Minibinder substitutions against a Streptosporangium cyclase domain protein

The target was an adenylate/guanylate cyclase domain-containing protein from Streptosporangium.

Target sequence, possibly a single domain: MTTHSPAPRSATRHTPLDADEMARSELAFSPLVTEHLLASGRFRVTAETPDMVELFQRVARRVGDTLGRPVVSYANGRDIVIAFPSI

Starting binder sequence: SKVEEEMEEVIKEIAKELEKERGSKAAKIKTLDKSKDGRLWVIPIYLKNGEVFGYVITLDEEGIATVHILKIN

Structure prediction before any mutation:
């Protein structure tokens, strides 16, 4: 069934995630980032908005805590790299 | 549910646009999370060419969808 709600007009626009949405997204992405870290030692993502940058900085912290290993994140504008340090 | 059906349609359109933009068919669309009310979905799309794009999609009570796009490399 096609619901013809208005098409998304904001693919790169910003209605910031609320606190619950942010927390859920953080949990949802953590296993994906963990897989990349364990496979290659790093995870790279290009984020379109500041709240997505904040999201992945939170994910990095959570993944490091979960793994019991140091995990660093650094952002240069919209590019975020999450990595095990000194590899 | 109506919200979930609406979100599934949004995801289908996103995948079609992505395939067109990147010149590659989607190999896998995975649901990492779906909120209880169906108004937030976290979706990576894996293309056959090896590219991965992440989407955080929200749908408000007025029916407006917001799509956050992440290029994962």
């Amino acid at each position: 069934m096609t619901t013809h709600s208005p098409a998304p007009r904001s693919a790169t626009r910003h209605t910031p995630l609320d606190a619950d949405e942010m927390a859920r997204s953080e949990l949802a992405f953590s296993p994906l980032v963990t897989e990349h870290l364990l496979a290659s030692g790093r995870f790279r993502v290009t984020a379109e908005t500041p709240d997505m940058v904040e999201l992945f900085q939170r994910v990095a912290r959570r993944v490091g805590d979960t793994l019991g290993r140091p995990v660093v994140s650094y952002a240069n504008g919209r590019d975020i790299v999450i990595a095990f340090p000194s590899i | 549910s109506k919200v979930e059906e609406e979100m599934e349609e949004v995801i289908k359109e996103i995948a079609k646009e992505l395939e067109k933009e990147r010149g590659s068919k989607a190999a896998k669309i995975k649901t990492l999370d779906k909120s209880k009310d169906g108004r937030l979905w976290v979706i990576p799309i894996y293309l056959k060419n090896g590219e991965v794009f992440g989407y955080v999609i929200t749908l408000d009570e007025e029916g407006i969808a917001t799509v956050h796009i992440l290029k994962i490399n």

All structures and binding changes were predicted by computation, and none was measured.

1. Binder histidine 68, on strand 4, was changed to lysine. The histidine had rested against target Leu17 and Met52. This substitution worsened predicted binding greatly, and the starting binder remained the parent sequence. The variant could not be placed reliably on the target. A flexible, charged chain may have been a poor replacement for a ring beside two nonpolar residues.

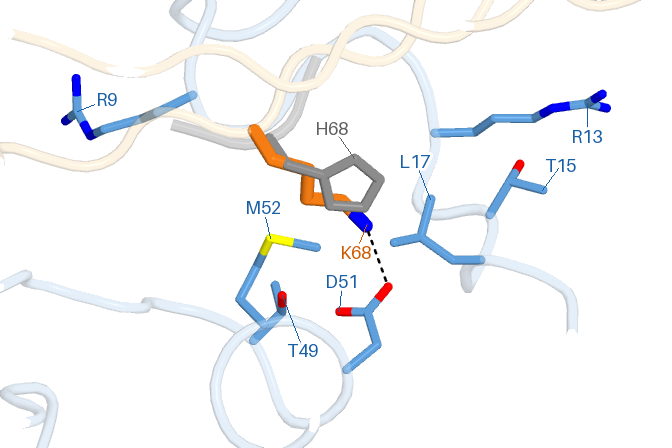
Histidine 68 (gray) to lysine (orange), with target residues in blue, including Leu17, Asp51 and Met52. In every panel, a dashed line is a polar contact in that particular model; the text goes by what most predictions agree on, which may be fewer bonds.

2. Binder leucine 32, on strand 1, was changed to glutamate. The leucine had touched target Ala28 and Phe29. The predicted effect was unfavorable for binding, and leucine was retained. No dependable model of the complex emerged, but pressing a carboxylate against this hydrophobic helix face would probably have been costly.

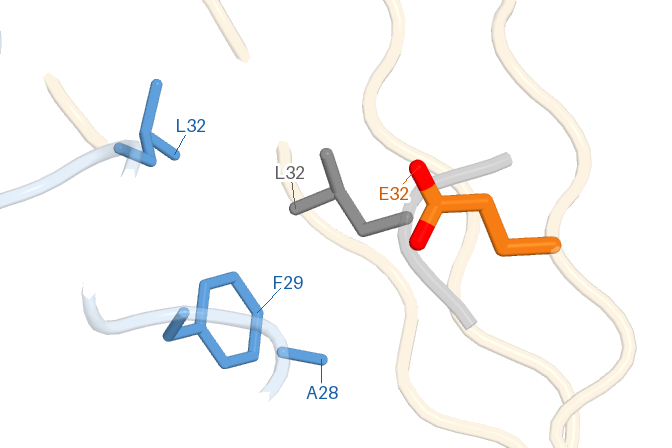
Leucine 32 to glutamate, overlaid on the parent's pose, with target Ala28, Phe29 and Leu32.

3. Binder lysine 34, on strand 1, was changed to arginine. Its backbone had formed a hydrogen bond with target Arg24. Predicted binding was essentially flat, so the parent sequence stood. Arg34 only grazed target Arg24, while binder Leu40 gained contact with that residue. The exchange preserved the positive charge, and the small shifts in contact may have offset each other.

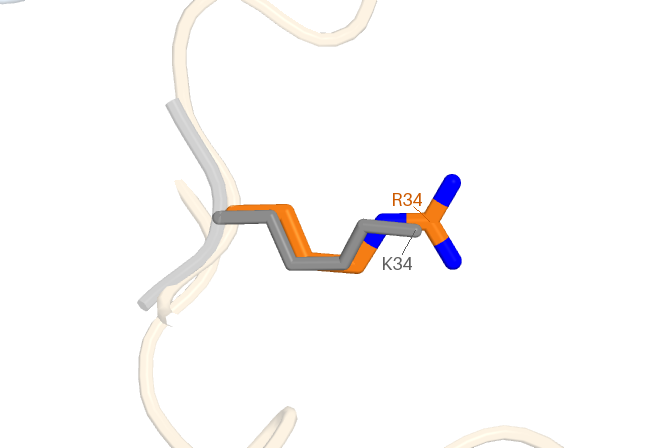
Lysine 34 to arginine, with no target residue close enough to be drawn.

4. Binder valine 42, on strand 2, was changed to alanine. The valine had sat against target Ser25, Ala28 and Phe29. The resulting binder was predicted to be much weaker than the parent sequence and was dropped. Its position on the target was uncertain. Removing two methyl groups likely left a gap where the binder's sheet met the target helix.

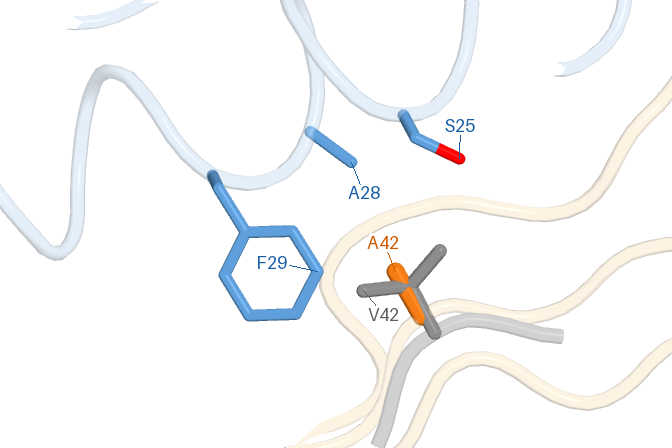
Valine 42 to alanine, with target Ser25, Ala28 and Phe29.

5. Binder glutamate 9, on helix 1, was changed to arginine. The glutamate had made no consistent target contact. For predicted binding, the substitution was neutral, and it was not kept. Arg9 also lacked a regular partner, which may explain why reversing the charge mattered little. Elsewhere, binder Thr66 picked up a contact with target His14.

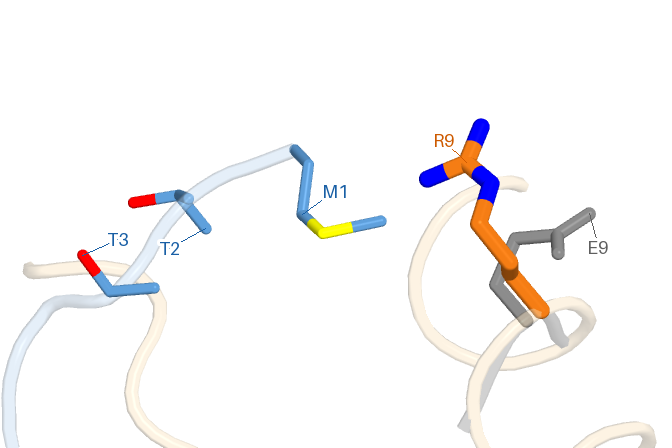
Glutamate 9 to arginine, with target Met1, Thr2 and Thr3.

6. Binder lysine 2, on helix 1, was changed to histidine. The lysine had just brushed target Thr3. This substitution left modelled binding about where it was, and the parent sequence stayed. His2 had no lasting target contact, and binder Thr66 no longer leaned on target Thr15. Neither lost contact appeared to have contributed much.

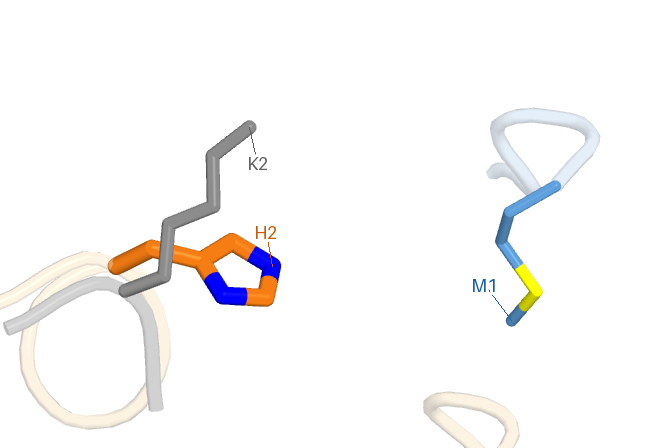
Lysine 2 to histidine, with target Met1.

7. Binder threonine 66, on strand 4, was changed to serine. The threonine had lain against Thr15 in a target loop. The predicted effect was strongly favorable for binding, and this design became the parent sequence. Ser66 kept that contact and added a hydrogen bond to the Thr15 backbone. Binder Leu40 also gained contact with target Arg24, and binder His68 with target His14. Losing the methyl group may have freed the hydroxyl to approach the loop at a better angle.

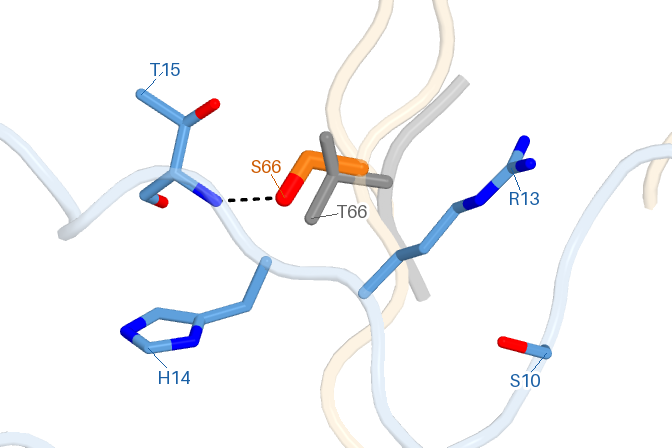
Threonine 66 to serine, with target Ser10, Arg13, His14 and Thr15.

8. Binder histidine 68 was changed to tyrosine. The histidine had touched target His14, Leu17 and Met52 and hydrogen-bonded to the Thr15 backbone. Predicted binding was sharply down, so histidine stayed. Tyr68 reached the same residues and also bonded to that backbone, so the contacts did not explain the loss.

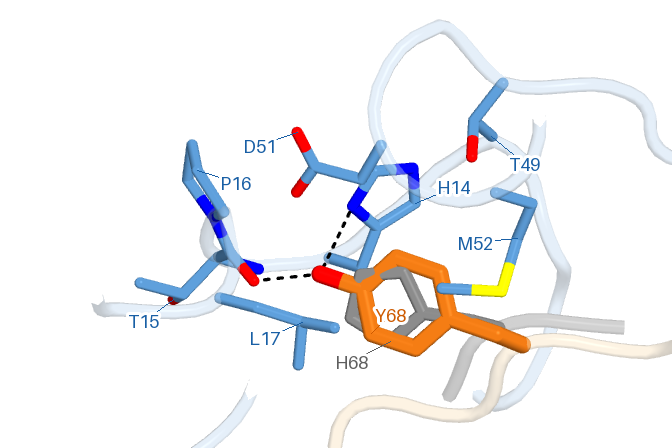
Histidine 68 to tyrosine, with target residues including His14, Thr15, Leu17 and Met52.

9. Binder glutamate 13, on helix 1, was changed to leucine. The glutamate had not engaged the target consistently. This binder was computed to be far weaker than the parent sequence and was set aside. Leu13 had no stable target contact either, leaving the result unexplained at the interface. An effect on the binder's own fold was one possibility.

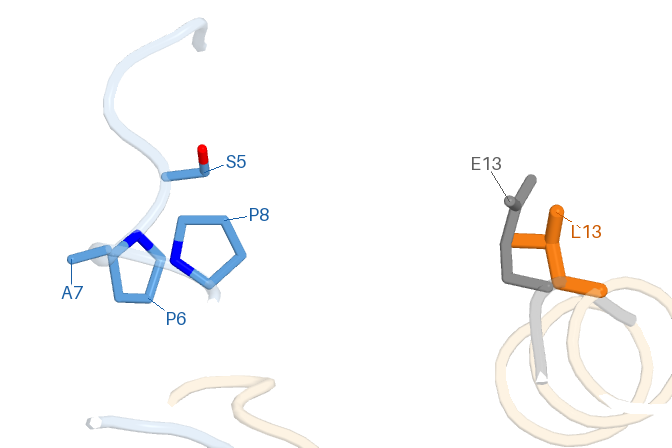
Glutamate 13 to leucine, with target Ser5, Pro6, Ala7 and Pro8.

10. Binder alanine 65, on strand 4, was changed to aspartate. The alanine had lacked a regular target partner. For predicted binding, the substitution was highly detrimental, and it was discarded. Asp65 skimmed target Arg13 and Thr15, while binder Ser66 lost its hydrogen bond to the Thr15 backbone and binder His68 lost contact with target Leu17. The larger, charged residue seemed to disturb how its neighbors met the loop.

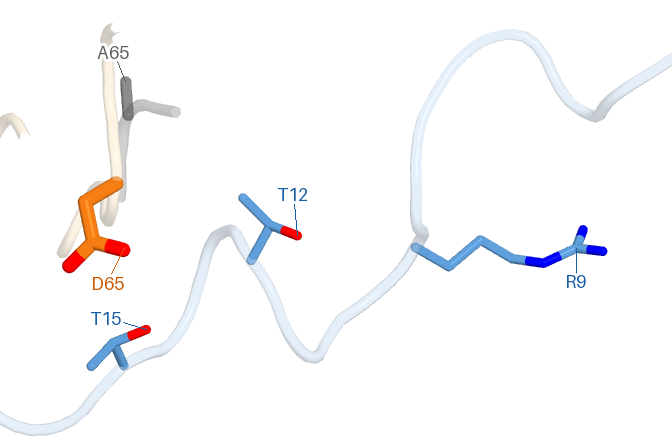
Alanine 65 to aspartate, with target Arg9, Thr12 and Thr15.

11. Binder isoleucine 69, on strand 4, was changed to lysine. The isoleucine had made only glancing contact with target Thr46, Ala47 and Glu48. This substitution improved predicted binding and joined Ser66 in the parent sequence. Lys69 lay against target Glu48, and their backbones formed a hydrogen bond. Opposite charges may have helped draw the chains together, although no salt bridge was seen.

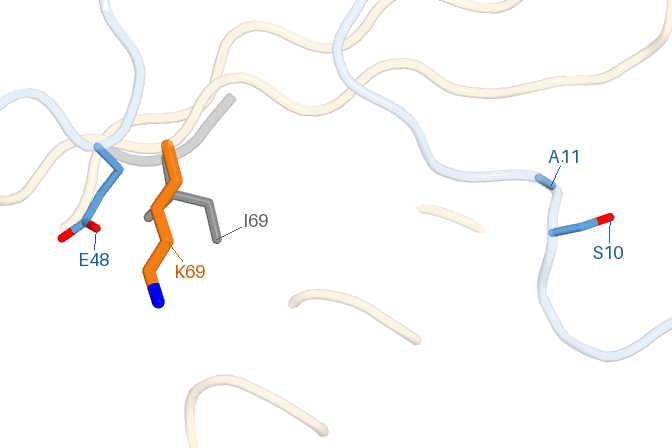
Isoleucine 69 to lysine, with target Ser10, Ala11 and Glu48.

12. Binder leucine 70, on strand 4, was changed to lysine. The leucine had nestled among target Phe29, Val45, Met52 and Phe56. The predicted effect was very unfavorable for binding, and leucine was kept. The variant had no trustworthy bound arrangement. Lysine would probably have had to bury its charge in a hydrophobic pocket with nothing to balance it.

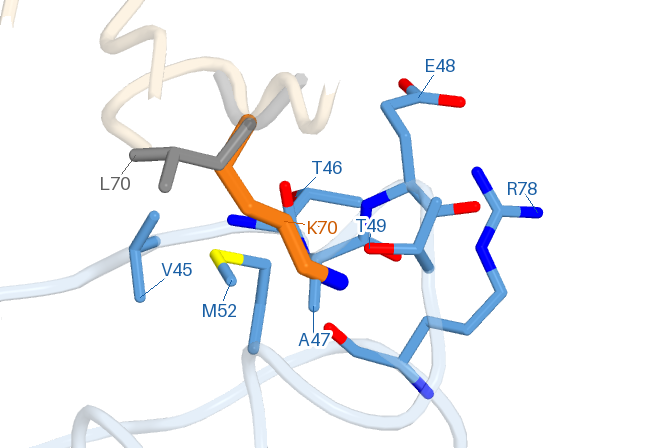
Leucine 70 to lysine, overlaid on the parent's pose, with target residues including Val45, Ala47 and Met52.

13. Binder histidine 68 was changed to valine. The histidine had contacted target His14, Leu17 and Met52, with hydrogen bonds to Asp51 and the Thr15 backbone. Modelled binding was steeply down, and the parent sequence was unchanged. Val68 reached only Met52. Binder Val42 and Thr58 lost contact with target Ser25 and Glu21, respectively, and binder Ser66 lost its bond to the Thr15 backbone. A short side chain unable to form hydrogen bonds apparently failed to span this site, loosening the interface more widely.

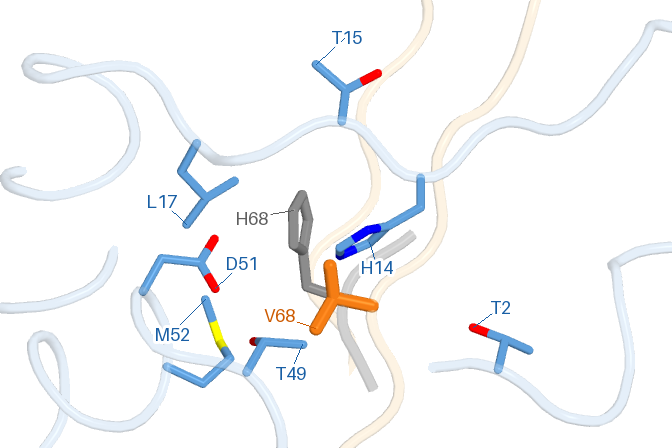
Histidine 68 to valine, with target residues including His14, Thr15, Leu17, Asp51 and Met52.

14. Binder leucine 40, on strand 2, was changed to aspartate. The leucine had leaned on target Glu21. The binder carrying aspartate was predicted to be much weaker than the parent sequence and went no further. Its placement could not be resolved with confidence. Aspartate offered less nonpolar surface and may also have been repelled by Glu21.

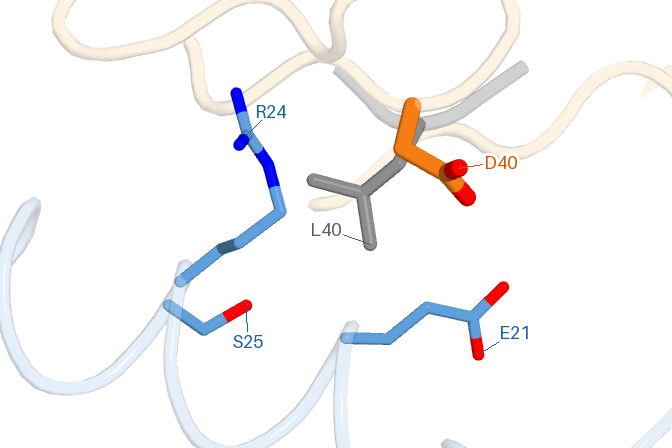
Leucine 40 to aspartate, with target Glu21, Arg24 and Ser25.

15. Binder lysine 34 was changed to tyrosine. In this parent sequence, the lysine had only lightly touched target Arg24. For predicted binding, the substitution was detrimental, and lysine remained. The Tyr34 backbone formed a hydrogen bond with Arg24, but binder Asn73 lost one with target Thr46. Since arginine had been tolerated, this position may have preferred a flexible, positive side chain, though the contacts gave no clear cause.

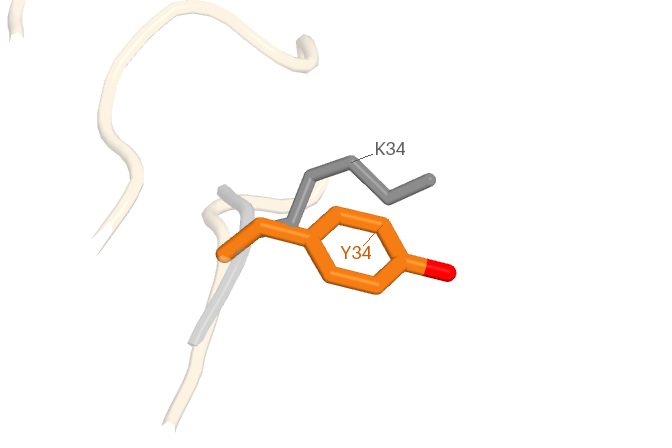
Lysine 34 to tyrosine, with no target residue near enough to be shown.

16. Binder proline 44, on strand 2, was changed to leucine. The proline had made no persistent target contact. This substitution improved computed binding and was carried forward with Ser66 and Lys69. Leu44 reached the target's Leu32, and binder Ile72 gained contact with target Val45. Leucine likely extended the hydrophobic interface, and restoring the backbone NH that proline lacks may also have steadied the strand.

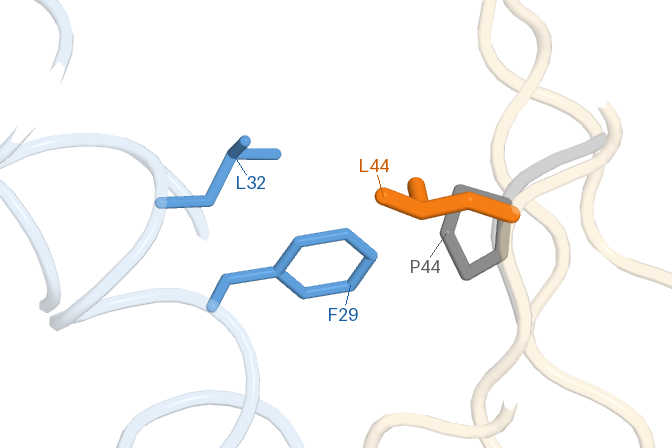
Proline 44 to leucine, with target Phe29 and Leu32.

17. Binder histidine 68 was changed to tyrosine, this time with Lys69 and Leu44 present. The histidine had touched target Leu17 and Met52 and bonded to the Thr15 backbone. The predicted effect was neutral for binding, and histidine was retained. Tyr68 preserved those interactions and added target His14, while binder Val56 gained contact with target Met52. The contrast with design 8 suggested that tolerance of the larger ring depended on the surrounding sequence, though the roles of Lys69 and Leu44 could not be separated.

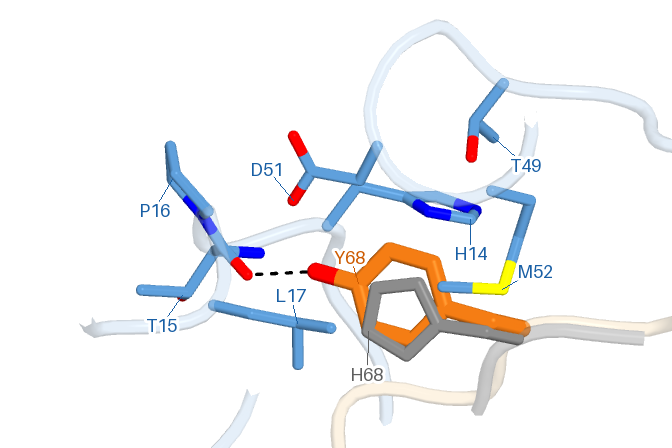
Histidine 68 to tyrosine, with target residues including His14, Thr15, Leu17 and Met52.

18. Binder glycine 63, on strand 4, was changed to aspartate. The glycine had held no consistent contact with the target. Predicted binding was about level, and the substitution was not adopted. Asp63 found no target partner either, so its charge probably lay outside the interface.

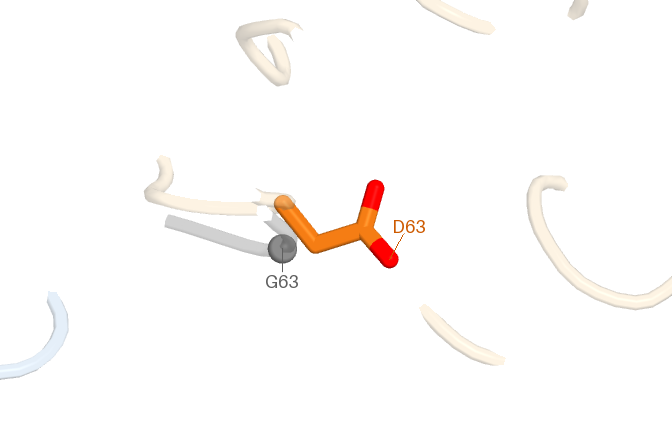
Glycine 63 to aspartate, with no target residue close enough to appear.

The best binder overall was design 16, which combined threonine 66 to serine, isoleucine 69 to lysine and proline 44 to leucine. It was predicted to bind far better than the starting sequence, and its interface was modelled with confidence.

Final binder sequence: SKVEEEMEEVIKEIAKELEKERGSKAAKIKTLDKSKDGRLWVILIYLKNGEVFGYVITLDEEGIASVHKLKIN

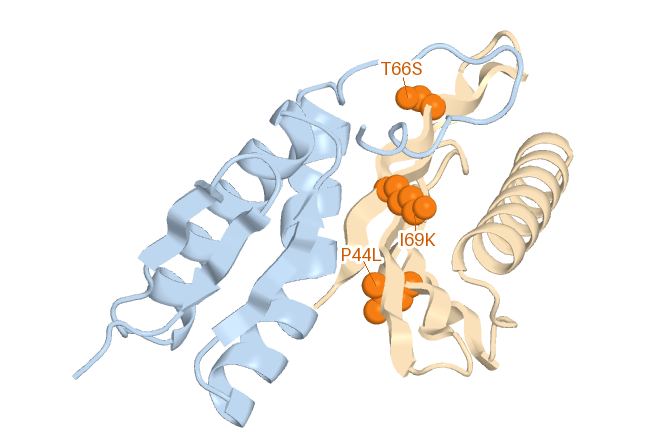
The whole final complex, with the target in pale blue, the binder in pale orange and the side chains that differ from the start as orange spheres.

The predictions favored a binder with a nonpolar sheet face centered on target Phe29. Binder Leu70 filled the pocket lined by target Phe29, Val45, Ala47, Met52 and Phe56, while binder Leu32, Leu40, Val42 and Leu44 covered the target helix from Glu21 to Leu32. These positions suited aliphatic side chains large enough to reach the target. Binder Val56 and Ile72 added nonpolar contacts, and binder Asp33 formed a salt bridge with target Arg24, but none of these was varied.

Along strand 4, the predictions favored hydrogen bonds to the target backbone. A small serine at binder position 66 bonded to target Arg13 and Thr15. Position 68 suited a ring capable of hydrogen bonding, with histidine more dependable than tyrosine. Lysine was preferred to isoleucine at 69, beside target Glu48, although their backbone bond was absent from the final model. Binder Lys71 and Asn73 paired with the target strand at Thr46 and Arg44.

The binder changes to avoid, according to the predictions, were acidic residues at 32, 40 and 65, lysine at 68 or 70, smaller side chains at 42 or 68, tyrosine at 34 and, for unclear reasons, leucine at 13.